Researcher: The target is a DUF3168 domain-containing protein from Rhodanobacteraceae.

Target sequence: MTRATREAVFAALFAKLQSLPGVFTVSRRLRNVQDVQPEEFPAAFQLQGSQDAKFSGNTPSTFTWKADWLLYVHNDDPSAAPSTDLNALIDAACALLNPPPGSNRQTLGGLVEYAAIDGAIQVFEGVLGDRAVAVLPITIVLPGF

Starting minibinder: RYLVPVPVPEVGKTLELFVDPNESQGFIYKDDDHEVTILAKIEDGKAIAKIIVWDKDGDVLSSRTETFSYTEYNN

A model of the two together, with the target as the first chain:
């Protein structure tokens, strides 16, 4: 039976992102934050990153694949802190990769060894004055083909 | 303002960005073959930039987060 393919893995990861509550736009085709119209926020994008393979002598290789989830928010209310809305969305997105009950790892339904937010979540506030972007780095580990 | 030189080998240029100290900025460069978007901020004494390069068909060629030195530029 087919083991995890690249598309199966990234599609499963994207299916998690599609379940993010409170977003209007969810896509695997990244758009520039300045090209997203105000009525399309909040927006979430999945971007495929590097796909490293590692060999260790006589052992089978493993893959470490990278992806980003990019979260865009818009708030033109000068009395509101834009980071408040973005922080809630970040927390919700991170929770999408929580291990299921009874497990200590998120395996995307058994497709991968694990998928997790891994690294610094960078927040860029004030882009175009009224927009903010969070970049959530995701690491996916699985056996090499 | 701070001046942040950001090398972008995909387009053969170093883009010189002016970044304000207390907010993030977005920068765009385009030529016939590429579009480059840079989201940049100053944090903990470094410039942090998310750099995304698209080809002319709108597909992402590369994406990375890097840190850079900066200099103060007051005008």
């Amino acid at each position: 039976m087919t083991r995890a393919t690249r598309e199966a893995v990234f599609a499963a990861l994207f299916a998690k992102l599609q379940s993010l509550p409170g977003v209007f736009t969810v896509s695997r085709r990244l758009r520039n934050v300045q090209d997203v119209q105000p009525e399309e926020f909040p927006a979430a994008f999945q971007l495929q990153g590097s796909q490293d393979a590692k060999f260790s002598g006589n052992t089978p290789s493993t893959f470490t694949w990278k992806a980003d989830w990019l979260l865009y928010v818009h708030n033109d209310d000068p009395s509101a802190a834009p980071s408040t809305d973005l922080n809630a969305l970040i927390d919700a997105a991170c929770a999408l990769l929580n291990p299921p009950p009874g497990s200590n790892r998120q395996t995307l339904g058994g497709l991968v060894e694990y998928a997790a937010i891994d690294g610094a979540i960078q927040v860029f506030e004030g882009v175009l004055g009224d927009r903010a972007v969070a970049v959530l780095p995701i690491t996916i580990v699985l056996p090499g083909f | 303002r701070y001046l942040v030189p950001v090398p972008v080998p995909e387009v053969g240029k170093t883009l010189e960005l002016f970044v304000d100290p207390n907010e993030s900025q977005g920068f765009i460069y385009k030529d016939d073959d590429h579009e480059v978007t840079i989201l940049a901020k100053i944090e903990d004494g470094k410039a942090i930039a998310k750099i995304i390069v698209w080809d002319k068909d709108g597909d992402v060629l590369s994406s990375r987060t890097e840190t850079f030195s900066y200099t103060e530029y007051n005008n």

Modeller: All structures and binding effects here are predictions rather than measurements, and they may be mistaken.

Researcher: The first step is R1G with P9E. Neither the binder's Arg1, in strand 1, nor its loop residue Pro9 keeps contact with the target. Would this set the binder back?

Modeller: No, the prediction is more like standing still. The new residues also miss the interface, which probably explains it. The starting design remains the template.

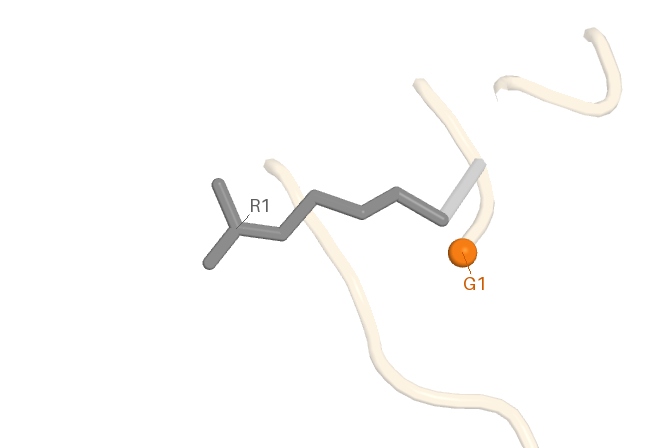
R1G, with no target residue near enough to draw; close-ups show old side chains in gray, new ones in orange and target residues in blue. These views use one predicted model apiece and draw its polar contacts as dashes; the text follows the consensus of the predictions, so the two can differ.

Researcher: Next come Y2R, S24P and E35K. Binder Tyr2 has no lasting contact. Ser24, in a loop, lies against target Phe124 and hydrogen-bonds to target Glu125, backbone to backbone. Binder Glu35, in strand 4, hydrogen-bonds to target Asn32. Do these render the binder less effective?

Modeller: Yes, far less effective in the prediction, with no reliable placement on the target. Proline lacks an amide hydrogen and could disrupt the backbone pairing, though the substitutions can't be judged separately.

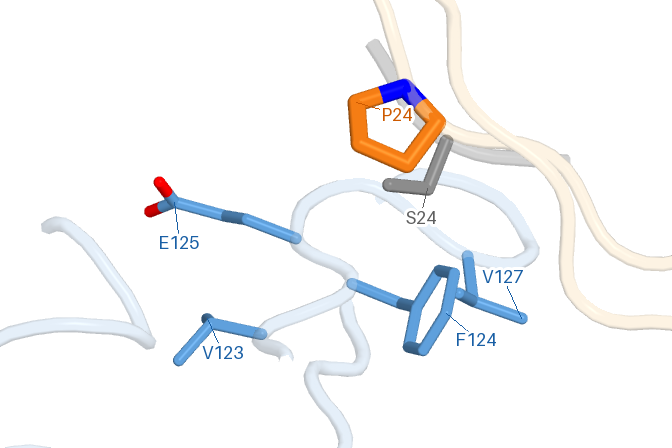
S24P beside target Val123, Phe124, Glu125 and Val127.

Researcher: What is your verdict on S24G and E35K with W54F? The binder's Trp54, in strand 5, rests on target Leu30 and Asn32.

Modeller: A hindrance to predicted binding. Gly24 only grazes target Glu125, and Phe54 keeps Leu30 but loses Asn32. Lys35 still touches target Asn32 and forms a salt bridge with target Asp35, but the hydrogen bond is gone. The new charge pair apparently cannot offset these losses.

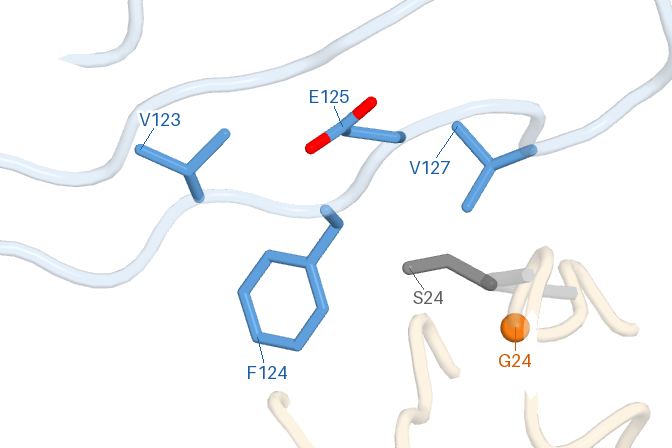
S24G with target Val123, Phe124, Glu125 and Val127.

Researcher: Binder Ala40, in strand 4, brushes target Phe124, and loop residue Asp59 forms a salt bridge with target Arg29. Are A40Q and D59Y tolerated without loss of affinity?

Modeller: Yes, with predicted affinity about unchanged. Gln40 stays peripheral, while Tyr59 lies against the target arginine, so the salt bridge seems replaceable. The template stays as it is.

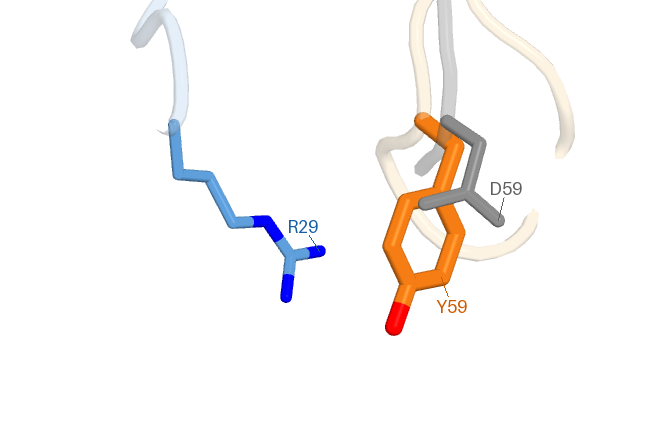
D59Y next to target Arg29.

Researcher: How do E23V and K41V look? The binder's loop residue Glu23 skims target Glu125 and Gly126. Its Lys41, in strand 4, lies along target Phe124 and hydrogen-bonds to target Gln122 and the Val123 backbone.

Modeller: Poor; predicted binding deteriorates sharply, and the model cannot settle on a complex. I suspect position 41, since valine has neither lysine's reach nor its hydrogen-bonding tip, but E23V may contribute.

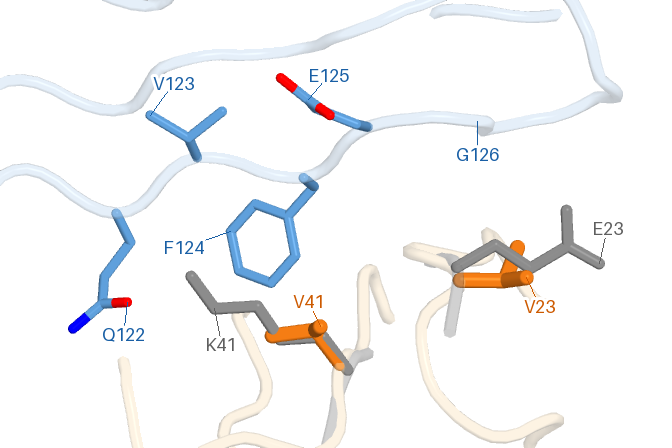
K41V and E23V laid onto the earlier design's pose, with target Gln122 through Gly126.

Researcher: I'm thinking about A40P and K41A, replacing the binder's light touch on target Phe124 and that same hydrogen-bonding lysine. Worth it?

Modeller: Probably not; binding is predicted to fall steeply, again without a trustworthy pose. Alanine cannot make the lysine's side-chain bonds, and proline tends to distort strands. Either could be responsible.

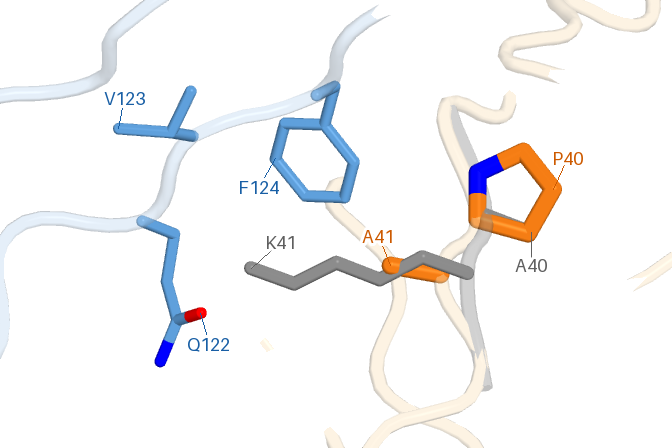
K41A and A40P laid onto the earlier design's pose, near target Gln122, Val123 and Phe124.

Researcher: Binder Lys13, in strand 2, is off the interface. Lys50, in strand 5, pairs with the charge of target Asp68 and touches target Phe124 and Val135. Would K13E with K50Y be a step backward?

Modeller: No, a predicted step forward, and this becomes the template. Tyr50 hydrogen-bonds to Asp68 and nestles against it and target Leu70, Phe124 and Val135. A ring with a hydroxyl seems well suited to a hydrophobic patch bordered by an acid. Glu13 makes no steady contact, so tyrosine is the likelier cause, although it isn't tested alone.

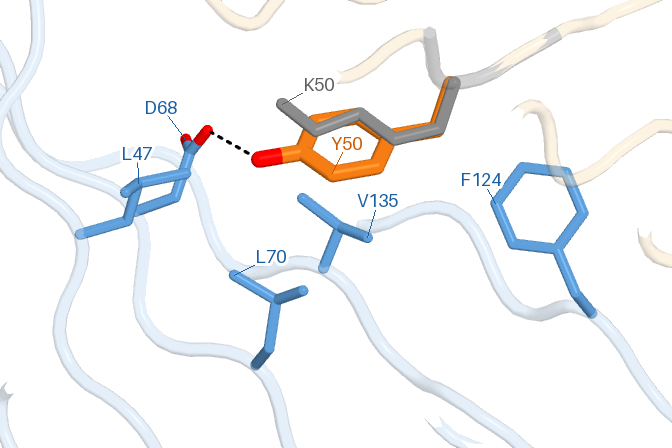
K50Y among target Leu47, Asp68, Leu70, Phe124 and Val135.

Researcher: In the binder's strand 3, Gly26 lightly meets target Gln34 and Val127, while Phe27 has no stable partner. Ile52, in strand 5, leans on target Leu30. Do G26A, F27V and I52T make binding less effective?

Modeller: No, about equally effective in the model, so they aren't kept. Ala26 just reaches target Val127, Val27 stays clear, and Thr52 loosens the Leu30 contact. Binder Glu35 also sits near the like-charged target Asp35. These shifts may be minor, or may offset one another.

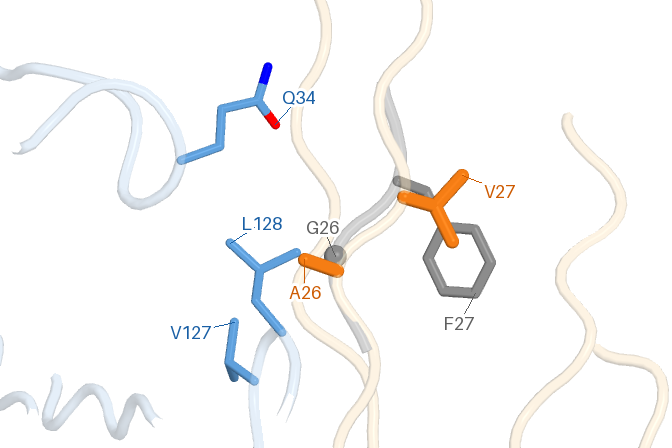
G26A and F27V near target Gln34, Val127 and Leu128.

Researcher: Are D57K, V60M and S63G a help, a hindrance or neither? In a binder loop, Asp57 has a backbone hydrogen bond with target Arg29, and Val60 sits on target Leu30 and Leu47. Binder Ser63, in strand 6, grazes target Leu47 and Asp68.

Modeller: A large hindrance, as predicted by the model. Lys57 loses the hydrogen bond and puts a positive charge near the arginine. Met60 keeps only Leu47, and Gly63 hardly reaches Asp68. Charge repulsion, a poorer fit and a more flexible strand could each play a part.

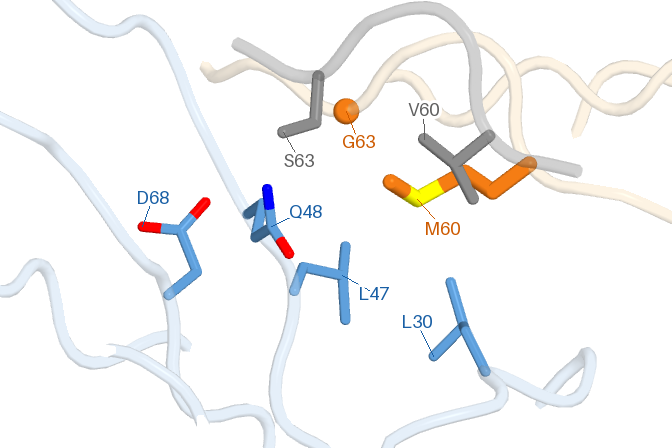
V60M and S63G with target Leu30, Leu47, Gln48 and Asp68.

Researcher: K41M and D57N alter the binder residues that hydrogen-bond to target Gln122 and Val123, and to target Arg29, respectively. Is affinity preserved?

Modeller: No, the model expects a loss. Met41 still lies against target Gln122 and Phe124 but makes no hydrogen bonds, and Asn57 merely brushes Arg29. Length alone seems insufficient at 41, though the lost bond at 57 may also matter.

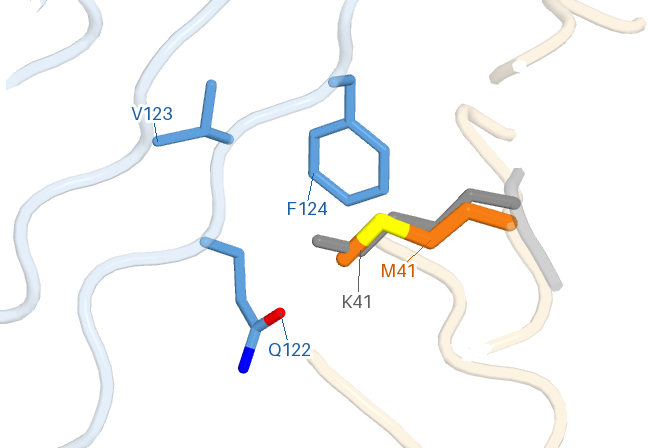
K41M beside target Gln122, Val123 and Phe124.

Researcher: How do Q25N, G26I and A40L look? Binder Gln25, in strand 3, has no regular contact. Gly26 only skims target Gln34 and Val127, as Ala40 does target Phe124.

Modeller: Promising: predicted binding improves, and the template takes all three. Ile26 settles against target Val127 and Leu128, plausibly covering hydrophobic surface that glycine and alanine are too small to bury. Asn25 stays off the target and Leu40 remains marginal, so Ile26 is the visible gain, though the credit may be shared.

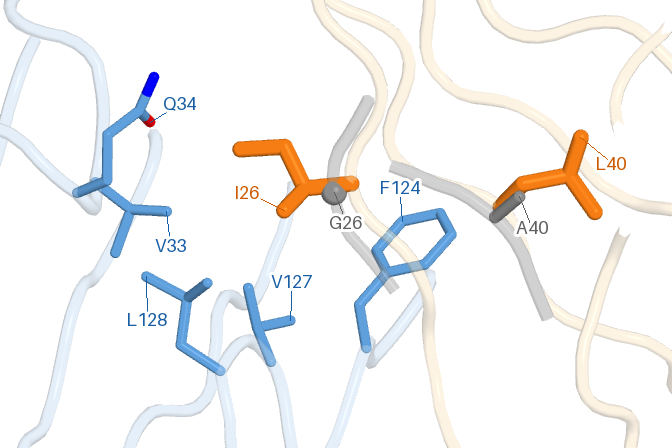
G26I and A40L with target Val33, Gln34, Phe124, Val127 and Leu128.

Researcher: Consider K41L, A49V and D59E. Binder Lys41 still bonds to target Gln122 and Val123, Ala49 in strand 5 grazes target Phe124, and Asp59 pairs with target Arg29. Worth trying?

Modeller: Probably not; a large drop in binding is predicted. Glu59 preserves the salt bridge, but Val49 has no steady contact and Leu41 keeps only Phe124. Losing the lysine's polar tip is again a likely cause, possibly compounded by extra bulk at 49.

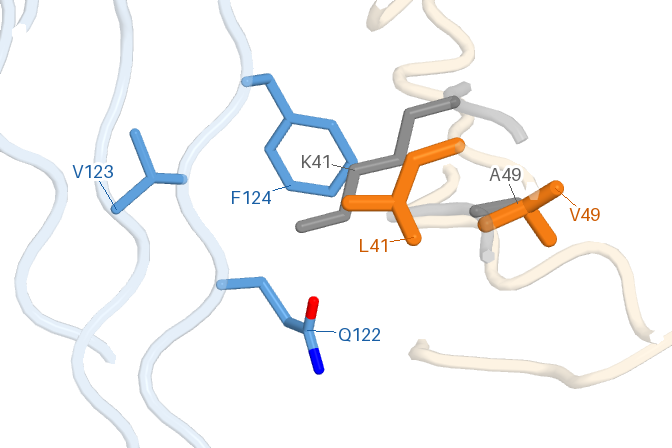
K41L and A49V near target Gln122, Val123 and Phe124.

Researcher: Would E23N, I52V and V60A be a step backward? Binder Glu23 skims target Glu125 and Gly126, Ile52 touches target Leu30, and Val60 spans target Leu30 and Leu47.

Modeller: No, predicted binding stays about level, and the template is unchanged. Asn23 lies closer against Gly126, Val52 retains Leu30, and Ala60 scarcely reaches either leucine. Hydrogen bonds from binder Asp57 to target Arg29 and binder Ser63 to target Asp68 may compensate for the thinner packing.

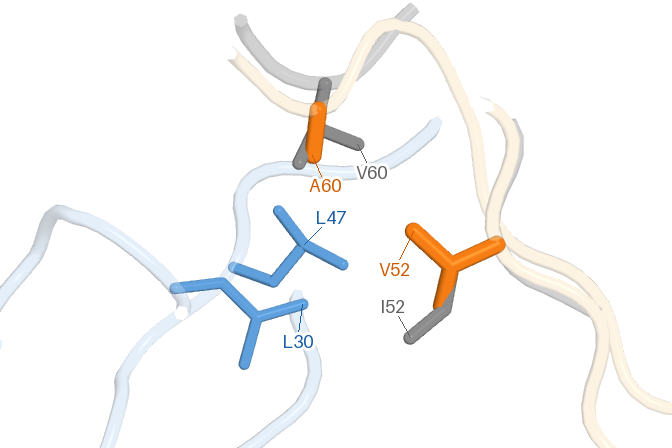
V60A and I52V beside target Leu30 and Leu47.

Researcher: Do D59N and S63D weaken binding? They replace the binder's salt bridge to target Arg29 and its faint contact with target Leu47 and Asp68.

Modeller: No, it is predicted to be about as strong, so neither is adopted. Asn59 only brushes Arg29. Asp63 rests on Leu47 but brings a like charge near Asp68, and binder Tyr50 loses its hold on that target aspartate. Added contacts from binder Ser24 to target Glu125 and binder Ile28 to target Gln34 may balance this.

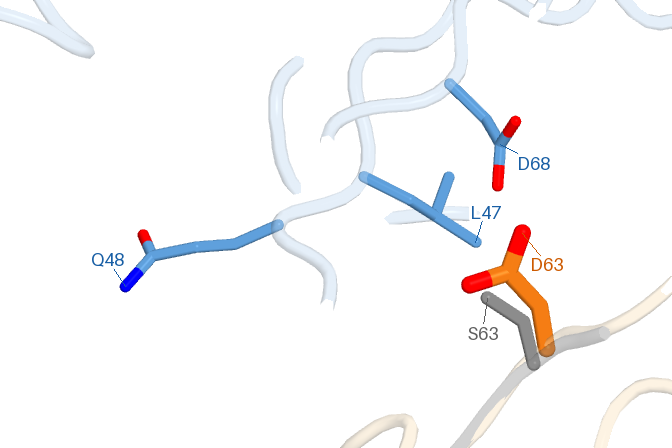
S63D with target Leu47, Gln48 and Asp68.

Researcher: And your verdict on I26V with A49F? Binder Ile26 covers target Val127 and Leu128, and Ala49 just meets target Phe124.

Modeller: A predicted hindrance. Val26 keeps both partners, Phe49 has no lasting contact, and binder Ser24 and Ile28 again add contacts with target Glu125 and Gln34. The contacts don't explain the decline. Valine may bury less surface, or phenylalanine may crowd the binder's own fold.

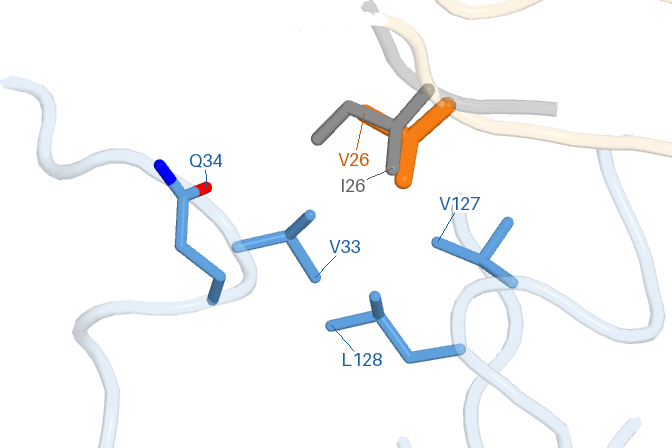
I26V near target Val33, Gln34, Val127 and Leu128.

Researcher: Binder Leu39, in strand 4, nestles among target Phe124, Val127 and Val133. Leu40 grazes target Phe124, and Trp54 now lies across target Leu30, Arg31 and Asn32. Are L39F, L40A and W54F tolerated?

Modeller: No, much of the predicted affinity is lost. Phe39 keeps its partners and adds target Val33, while Ala40 stays marginal. Phe54 loses Arg31, and binder Thr37 no longer rests against target Asn32, though binder Ile28 gains target Gln34. The bulkier residue at 39 may shift the fit, and the smaller ring at 54 covers less, but neither effect is isolated.

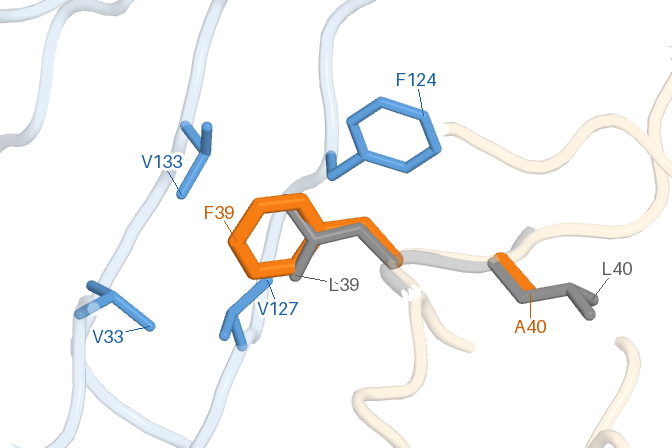
L39F and L40A with target Val33, Phe124, Val127 and Val133.

Researcher: Which design comes out best overall?

Modeller: The template carrying K13E, Q25N, G26I, A40L and K50Y. Its predicted binding is far better than the start's, and its interface is modelled with confidence.

Final sequence: RYLVPVPVPEVGETLELFVDPNESNIFIYKDDDHEVTILLKIEDGKAIAYIIVWDKDGDVLSSRTETFSYTEYNN

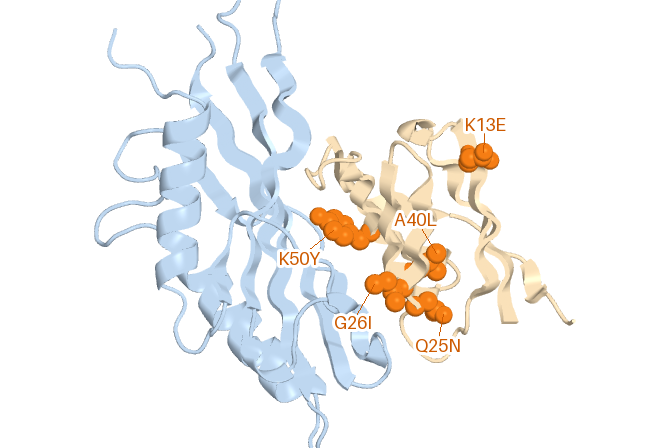
The final complex, with the target pale blue, the binder pale orange and side chains that differ from the start as orange spheres.

Researcher: What does this target want from a binder?

Modeller: The predictions favor hydrophobic cover around target Phe124, held in place by hydrogen bonds. On the binder, that means leucine at 39, isoleucine at 26 for target Val127 and Leu128, and tyrosine at 50 to reach from the hydrophobic patch to target Asp68. They favor long, polar Lys41 for target Gln122 and Val123, and Ser24 for backbone pairing with target Glu125. Along the target's stretch from Arg29 to Asn32, they favor a broad tryptophan at binder position 54, hydrogen-bonding Glu35 and Thr37, and Asp57.

Binder positions 52 and 59 look more forgiving, and 60 accepts alanine in one combination. The predictions argue against nonpolar replacements for Lys41, proline or glycine at 24, lysine at 35, larger residues at 49, and phenylalanine at 39 or 54. Every step combines substitutions, so each of these preferences is an inference.